Mutating a minibinder against the RuvC endonuclease

The site on RuvC, the bacterial enzyme that cuts Holliday junctions, posed a problem of mixed chemistry. Hydrophobic side chains lay beside lysines and asparagine-rich loops, so a binder had to cover nonpolar surface while compensating any polar group it pulled away from water. Nothing here was measured at the bench: the structures and the effects on binding were all computed by a structure prediction model.

The target sequence was: MRVIGVDPGIVVTGFGIIDKKNNNIIAHSYGTVKPPKTMSLSDRLGYLYDEISSLLDKYKPNMLAVEDTFYSKNFKSAMLLGQARGSIILAGYCANVSCIEFSPKKIKKSVVGNGNASKEQVQYMVKNILHLDKLPTPLDASDALAIGLCYLNQNSI

The starting minibinder, 79 residues long, was: QVDLSEFNPAETDSSDPEEARELLRAAKRVGRQVEASGDPELLDRFAQKAKFFREQMKMRLELGEVPEEDKPAVREFIQ

A model of the two together, with the target as the first chain:
């Protein structure tokens, strides 16, 4: 069983690929997708789509788990995040990879046992559940691993 | 049939001492039922859920977030 967790962002998108075999849960790979700063919005969305599609083709996960984030910071930031999330979900559809979405509160409750956990508490739990030698960095990749772990904890499929 | 939904740390605030106690009791009860069933798929699903909860309680114990009266039960569970 392989899940890819994705933490959407127009500037930085995190990804985490987790393998589960019996009771063994290991991080296969994790990192970030960063479109060049000079790209227009349409080029950024295309870049994100292409990079996620390449990850799906390379790793062939059984499930794409995506964070369903709501921002109240400002209207423009929320729309850009929604566009980034839309590109990721579309990449999953086109690759015939099943997609599921989780709220930030559900991810935190599932991984940390507290829906109001800090990002640092999430990072600590990700390290320990996956038996990593160091705290996973950057935080975007750590958050993406947490999304994948949430899937594995919720469904045990 | 064993109902794993009675043991659901993902839906429970295990940082709340009362919810953590109920979750520990559910883990013991459901764990016995899963073992008695002999179903390898249920055993794997339960073991995975118990792993996450065990790591959560281990973290809380290390951070001093477990009430004194609960520490013996938590230590027993996480070993």
């Amino acid at each position: 069983m392989r899940v890819i967790g994705v933490d959407p962002g127009i500037v930085v998108t995190g990804f985490g690929i987790i393998d589960k075999k019996n009771n063994n849960i290991i991080a296969h790979s994790y990192g970030t997708v960063k479109p060049p700063k000079t790209m227009s919005l349409s080029d950024r969305l295309g870049y994100l789509y292409d990079e996620i599609s390449s990850l799906l083709d390379k790793y062939k996960p059984n499930m794409l788990a995506v964070e369903d984030t709501f921002y109240s910071k400002n209207f423009k930031s929320a729309m850009l995040l929604g566009q980034a999330r839309g590109s990721i979900i579309l990449a999953g559809y086109c690759a015939n990879v099943s997609c599921i979405e989780f709220s930030p509160k559900k991810i935190k409750k599932s991984v940390v046992g507290n829906g109001n956990a800090s990002k640092e508490q999430v990072q600590y739990m990700v390290k320990n559940i996956l038996h990593l030698d160091k705290l996973p960095t950057p935080l975007d990749a750590s958050d993406a691993l947490a999304i994948g772990l949430c899937y594995l904890n919720q469904n045990s499929i | 049939q064993v109902d794993l939904s009675e043991f659901n740390p993902a839906e429970t605030d295990s940082s709340d001492p009362e919810e953590a106690r109920e979750l520990l009791r559910a883990a013991k009860r459901v764990g016995r039922q899963v073992e008695a069933s002999g179903d390898p798929e249920l055993l794997d699903r339960f073991a995975q859920k118990a792993k996450f909860f065990r790591e959560q309680m281990k973290m809380r114990l290390e951070l001093g977030e477990v009430p004194e009266e609960d520490k013996p039960a938590v230590r027993e569970f996480i070993q």

The binder presented its second helix to the site. Along it, Q48 hydrogen-bonded to target K20, F52 and E55 lay against target I129, Q56 reached the target backbone, and M59 and E62 met target Y124. A binder loop added contacts through E11, S14 and S15. Each mutation was made on the best design so far and compared with it.

Trial 1 changed S to T at position 14, a loop residue whose backbone hydrogen-bonded to that of target G113. Predicted binding was improved, and T14 was carried forward. The backbone bond remained, binder N8 gained a hydrogen bond to target N155, and binder S15 lost contact with target N114. The branched threonine may have restrained the loop, though the contacts alone gave no clear explanation.

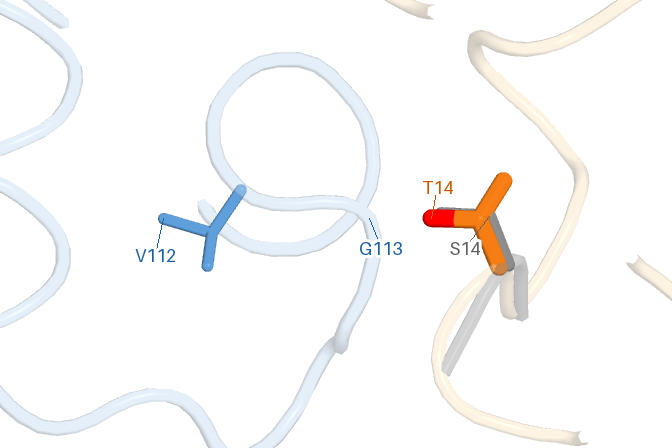
S to T at position 14, with the old side chain in gray, the new one in orange, and target V112 and G113 in blue. These views use one predicted model apiece and draw its polar contacts as dashes; the text goes by what most predictions agree on, which may be fewer bonds.

Trial 2 changed T to E at position 12, where the threonine only grazed target K109 and G113. The variant was expected to be a much weaker binder and was dropped. It could not be placed on the target with confidence, so the cause remained unclear, but a nearby lysine was evidently no guarantee that an acid would fit.

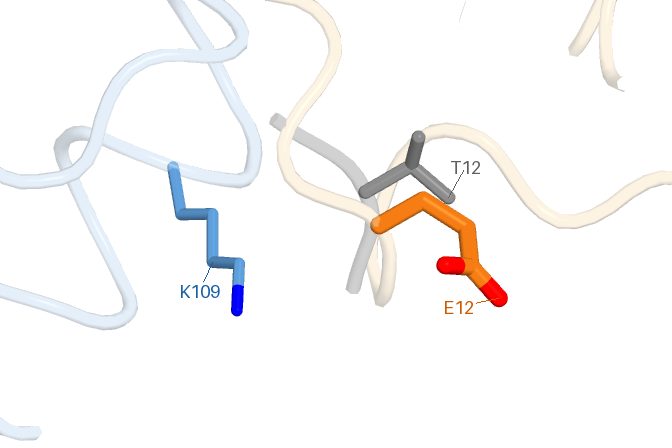
T to E at position 12, beside target K109.

In trial 3 the mutation was Q to L at position 56. This helix glutamine hydrogen-bonded to the backbone of target S110 and V111 and nestled against V111, V112, G113 and M125. Predicted binding was sharply reduced, so Q56 stayed. Leucine still touched target V112 and M125, but the binder shifted, and its loop lost the links to target K106, G113 and N155. A leucine side chain cannot hydrogen-bond, which suggested that the amide had been holding the binder in register.

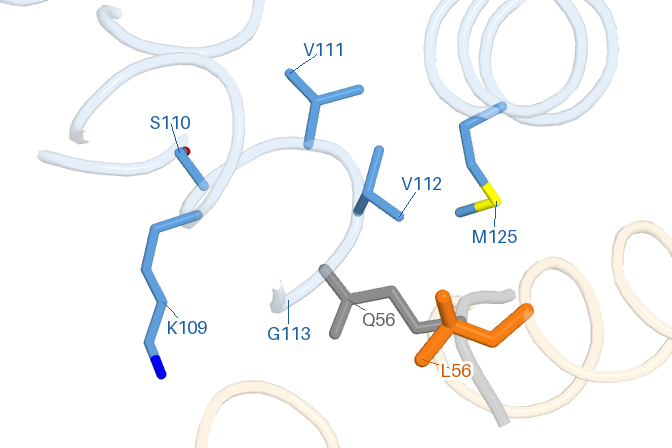
Q to L at position 56, with target S110, V111, V112 and M125.

Trial 4 changed E to A at position 6, a loop residue with no lasting target contact. Predicted binding was essentially unchanged, and the mutation was not kept. Alanine made no steady contact either, as suited a position outside the interface.

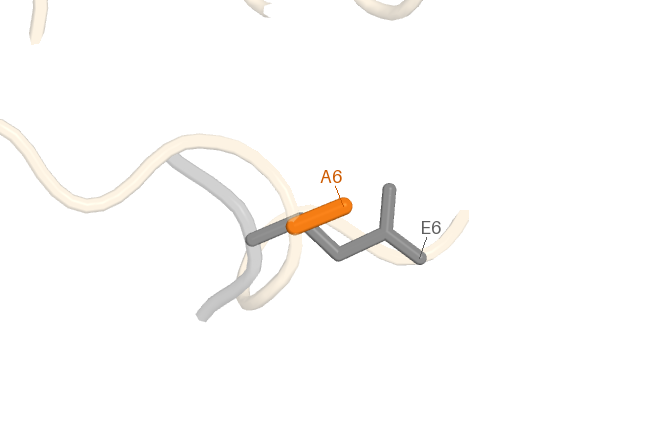
E to A at position 6, with no target residue near enough to draw.

Trial 5 changed Q to V at position 56, replacing the amide that bonded to the backbone of target S110 and V111. This was expected to hurt badly and was discarded. No reliable bound arrangement emerged. Valine is short, nonpolar and a poor helix former, and it probably could not stand in for the glutamine's hydrogen bonds.

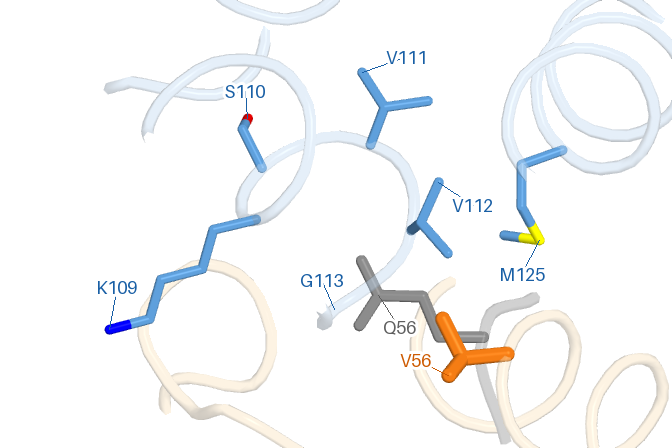
Q to V at position 56, with target residues K109 through G113 and M125.

Trial 6 put a large aromatic against the same stretch of target backbone, with Q to W at position 56. The mutation was expected to reduce affinity greatly, and Q56 again stayed. Here too the model found no convincing placement. With small, medium and large hydrophobic replacements all faring so poorly, the likeliest requirement was glutamine's combination of reach and hydrogen-bonding geometry.

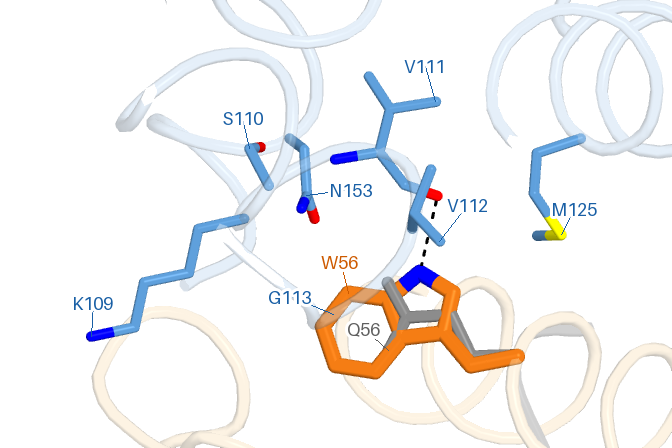
Q to W at position 56, with target S110, V111, M125 and N153.

Trial 7 changed F to Y at position 52, whose ring rested on target I129, L149 and N153. Predicted binding was reduced, and F52 was retained. Tyrosine kept those contacts and added a hydrogen bond to the backbone of target L149, but binder Q48 lost touch with target I25, and binder N8 and K49 lost their bonds to target N155. Accommodating the hydroxyl may have cost more than its new bond returned.

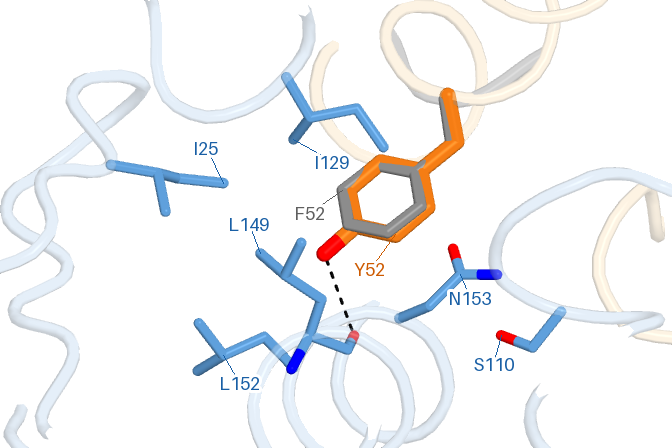
F to Y at position 52, among target I25, I129, L149 and N153.

In trial 8 the mutation was A to L at position 10, a loop residue lying against target N153. The result was expected to be a weaker binder and was set aside. Leucine reached target S110 and I157 instead, and the binder moved. Although binder F52 picked up contacts, the loop lost its salt bridge to target K106 and its bonds to G113 and N155. The extra bulk seemed to have pushed the loop out of place.

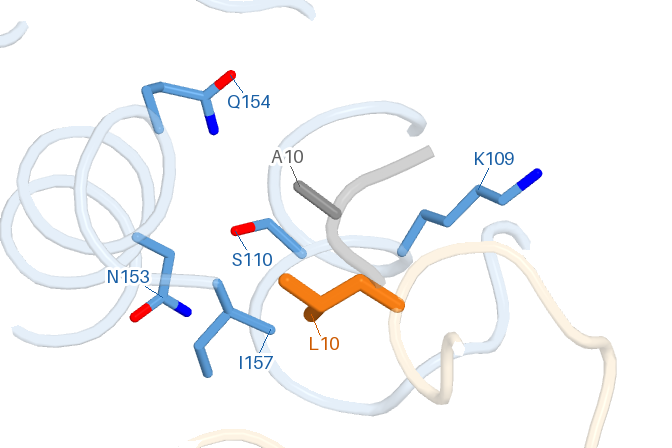
A to L at position 10, with target S110, N153 and I157.

Trial 9 changed T to Y at position 12, at the fringe of target K109 and G113. Predicted binding stayed about the same, so T12 remained. Tyrosine brushed the same residues, while contacts elsewhere were gained with target N114 and N22 and lost with N155. Since a large ring was tolerated, glutamate's earlier penalty more plausibly came from charge than from size.

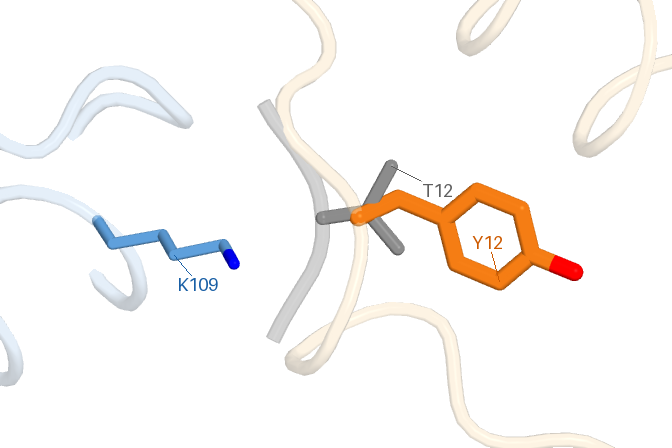
T to Y at position 12, beside target K109.

Trial 10 changed F to I at position 52, removing the ring that covered target I129, L149 and N153. This was expected to hurt and was not carried forward. Isoleucine held target I129 and N153 but no longer reached L149. Together with the tyrosine result, this suggested a patch that preferred a full aromatic ring without a polar tip.

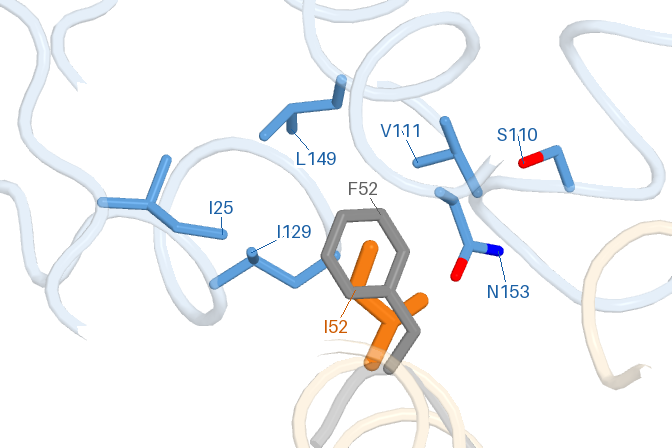
F to I at position 52, with target I129, L149 and N153.

Trial 11 reversed a charge on the helix with E to K at position 55, where glutamate leaned on target I129. Predicted binding was greatly reduced, and E55 stayed. The complex was too uncertain for contacts to be read. A positive charge may have been unwelcome on a target bearing several lysines, but glutamate had shown no salt bridge, so its contacts did not explain the size of the loss.

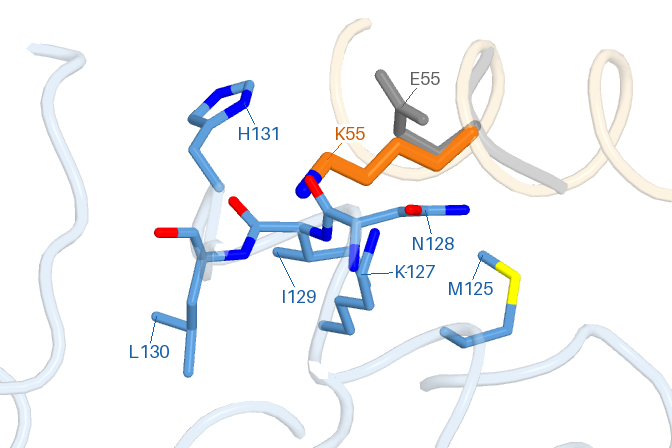
E to K at position 55, with the variant laid onto the earlier design's pose near target K127, N128, I129 and H131.

Trial 12 changed K to R at position 49, a helix lysine that touched and hydrogen-bonded to target N155. Predicted affinity hardly moved, and the lysine was retained. Arginine lost that bond and only skimmed target N153 and Q154, implying that the bond contributed little.

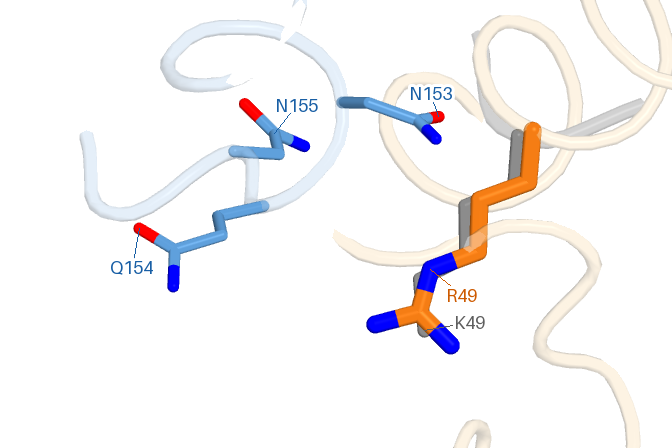
K to R at position 49, with target N153, Q154 and N155.

Trial 13 changed K to R at position 51, where lysine hydrogen-bonded to target H131 and the backbone of I129. Predicted binding was again about unchanged, and the mutation was not adopted. Arginine made the same bonds, so either long, basic side chain appeared to serve.

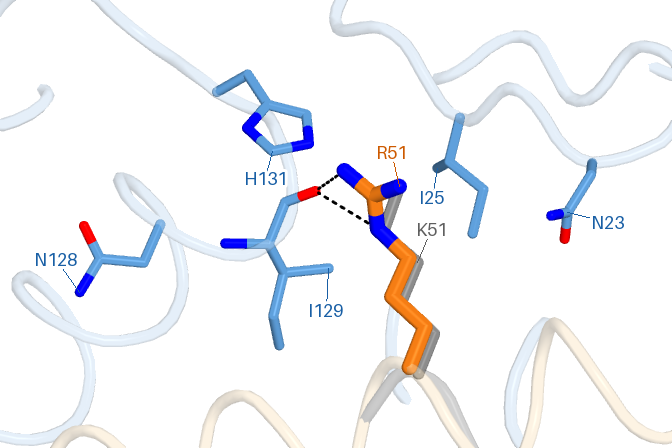
K to R at position 51, with target N128, I129 and H131.

In trial 14 the mutation was E to N at position 11, the loop residue that formed a salt bridge with target K106. It was expected neither to help nor to hurt, and E11 stayed. Asparagine made only glancing contact with target K106, K109 and Q154, while binder S15 gained a backbone bond to target G113 and contact with N114. Either the salt bridge was worth little or the loop's new contacts made up for it.

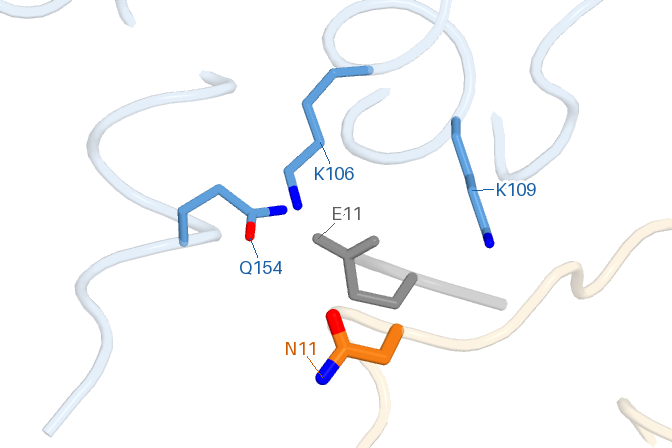
E to N at position 11, with target K106, K109 and Q154.

Trial 15 changed D to S at position 44, a helix residue just within reach of target N22 and N23. Predicted binding was much the same, so D44 remained. Serine hydrogen-bonded to target N23, and binder S15 again engaged target G113 and N114. Such peripheral bonds probably did little more than replace bonds to water.

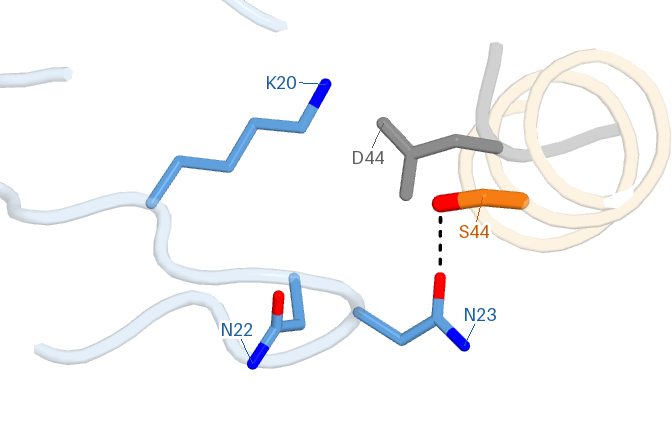
D to S at position 44, with target K20, N22 and N23.

Trial 16 changed R to H at position 45, where arginine had no persistent partner on the target. Expected affinity was essentially unchanged, and the mutation was left behind. Histidine found no partner either, which was consistent with the lack of effect.

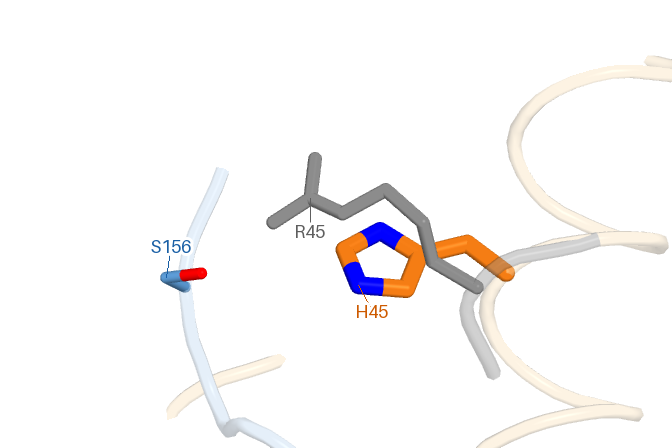
R to H at position 45, near target S156.

Trial 17 changed Q to V at position 48. The glutamine lay against target K20 and I25 and made hydrogen bonds to target K20, to the backbone of L152 and, through its own backbone, to N23. The mutation was expected to enhance affinity greatly, and this became the best design so far. Valine gave up those bonds and sat against target N23 and I25. Around it, binder A47 met target N23, and binder R45 and K49 bonded to the backbone of target N155 and Q154, respectively. A compact nonpolar side chain probably cost less to bury and let the neighboring helix residues settle against the target.

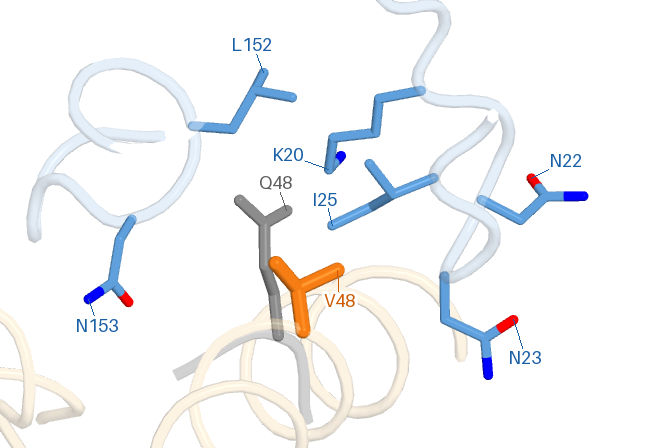
Q to V at position 48, with target K20, N23, I25 and L152.

Trial 18 changed V to R at position 48, replacing the valine seated on target N23 and I25. Predicted binding was reduced, and V48 stayed. Arginine hydrogen-bonded to the backbone of target I157 but lay against K20, bringing two positive charges together. That repulsion and the loss of valine's close fit were the likely causes.

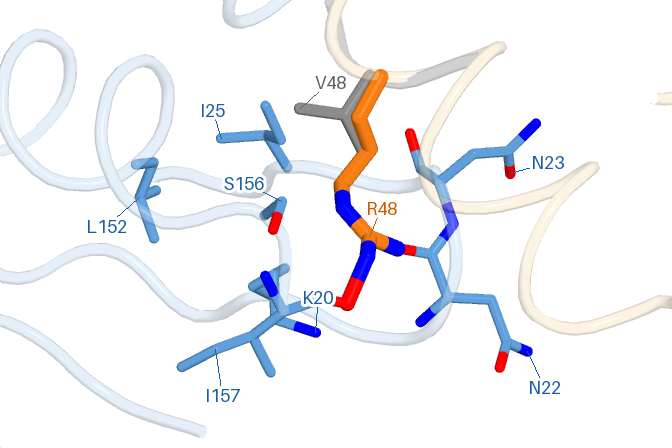
V to R at position 48, with target K20, N23, I25 and I157.

The best design overall combined S to T at position 14 with Q to V at position 48. It was expected to be a much stronger binder than the start, and its interface was predicted with confidence.

Its sequence was: QVDLSEFNPAETDTSDPEEARELLRAAKRVGRQVEASGDPELLDRFAVKAKFFREQMKMRLELGEVPEEDKPAVREFIQ

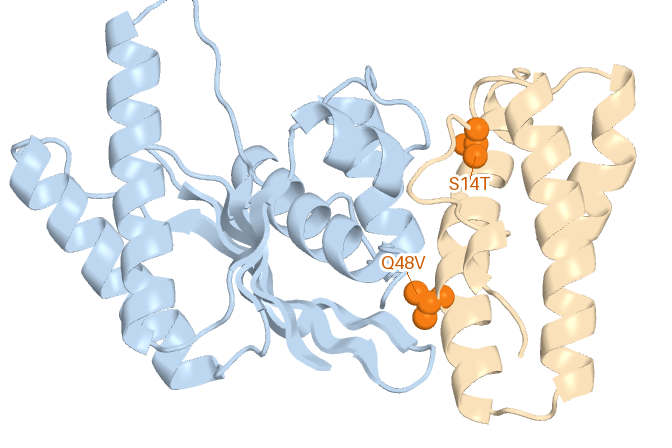
The final complex, with the target in pale blue, the binder in pale orange, and the mutated side chains T14 and V48 as orange spheres.

The predictions favored an interface carried by the binder's second helix. It called for a compact nonpolar valine at position 48 against target N23 and I25, phenylalanine at 52 over target I129, L149 and N153, glutamate rather than lysine at 55, and glutamine at 56 to bond with the backbone of target S110 and V111. Binder M59 and E62 extended the contact to target Y124 but were never varied. In the binder's loop, the predictions preferred threonine to serine at position 14 and alanine to leucine at 10.

They argued against hydrophobic replacements at binder position 56, a hydroxyl or the loss of the ring at 52, positive charge at 48 or 55, and glutamate at 12. The polar exchanges tried at positions 11, 44, 45, 49 and 51 made little difference. An added hydrogen bond was therefore a poor guide to predicted affinity on this target, where the same glutamine side chain was best kept at position 56 and best traded for valine at 48.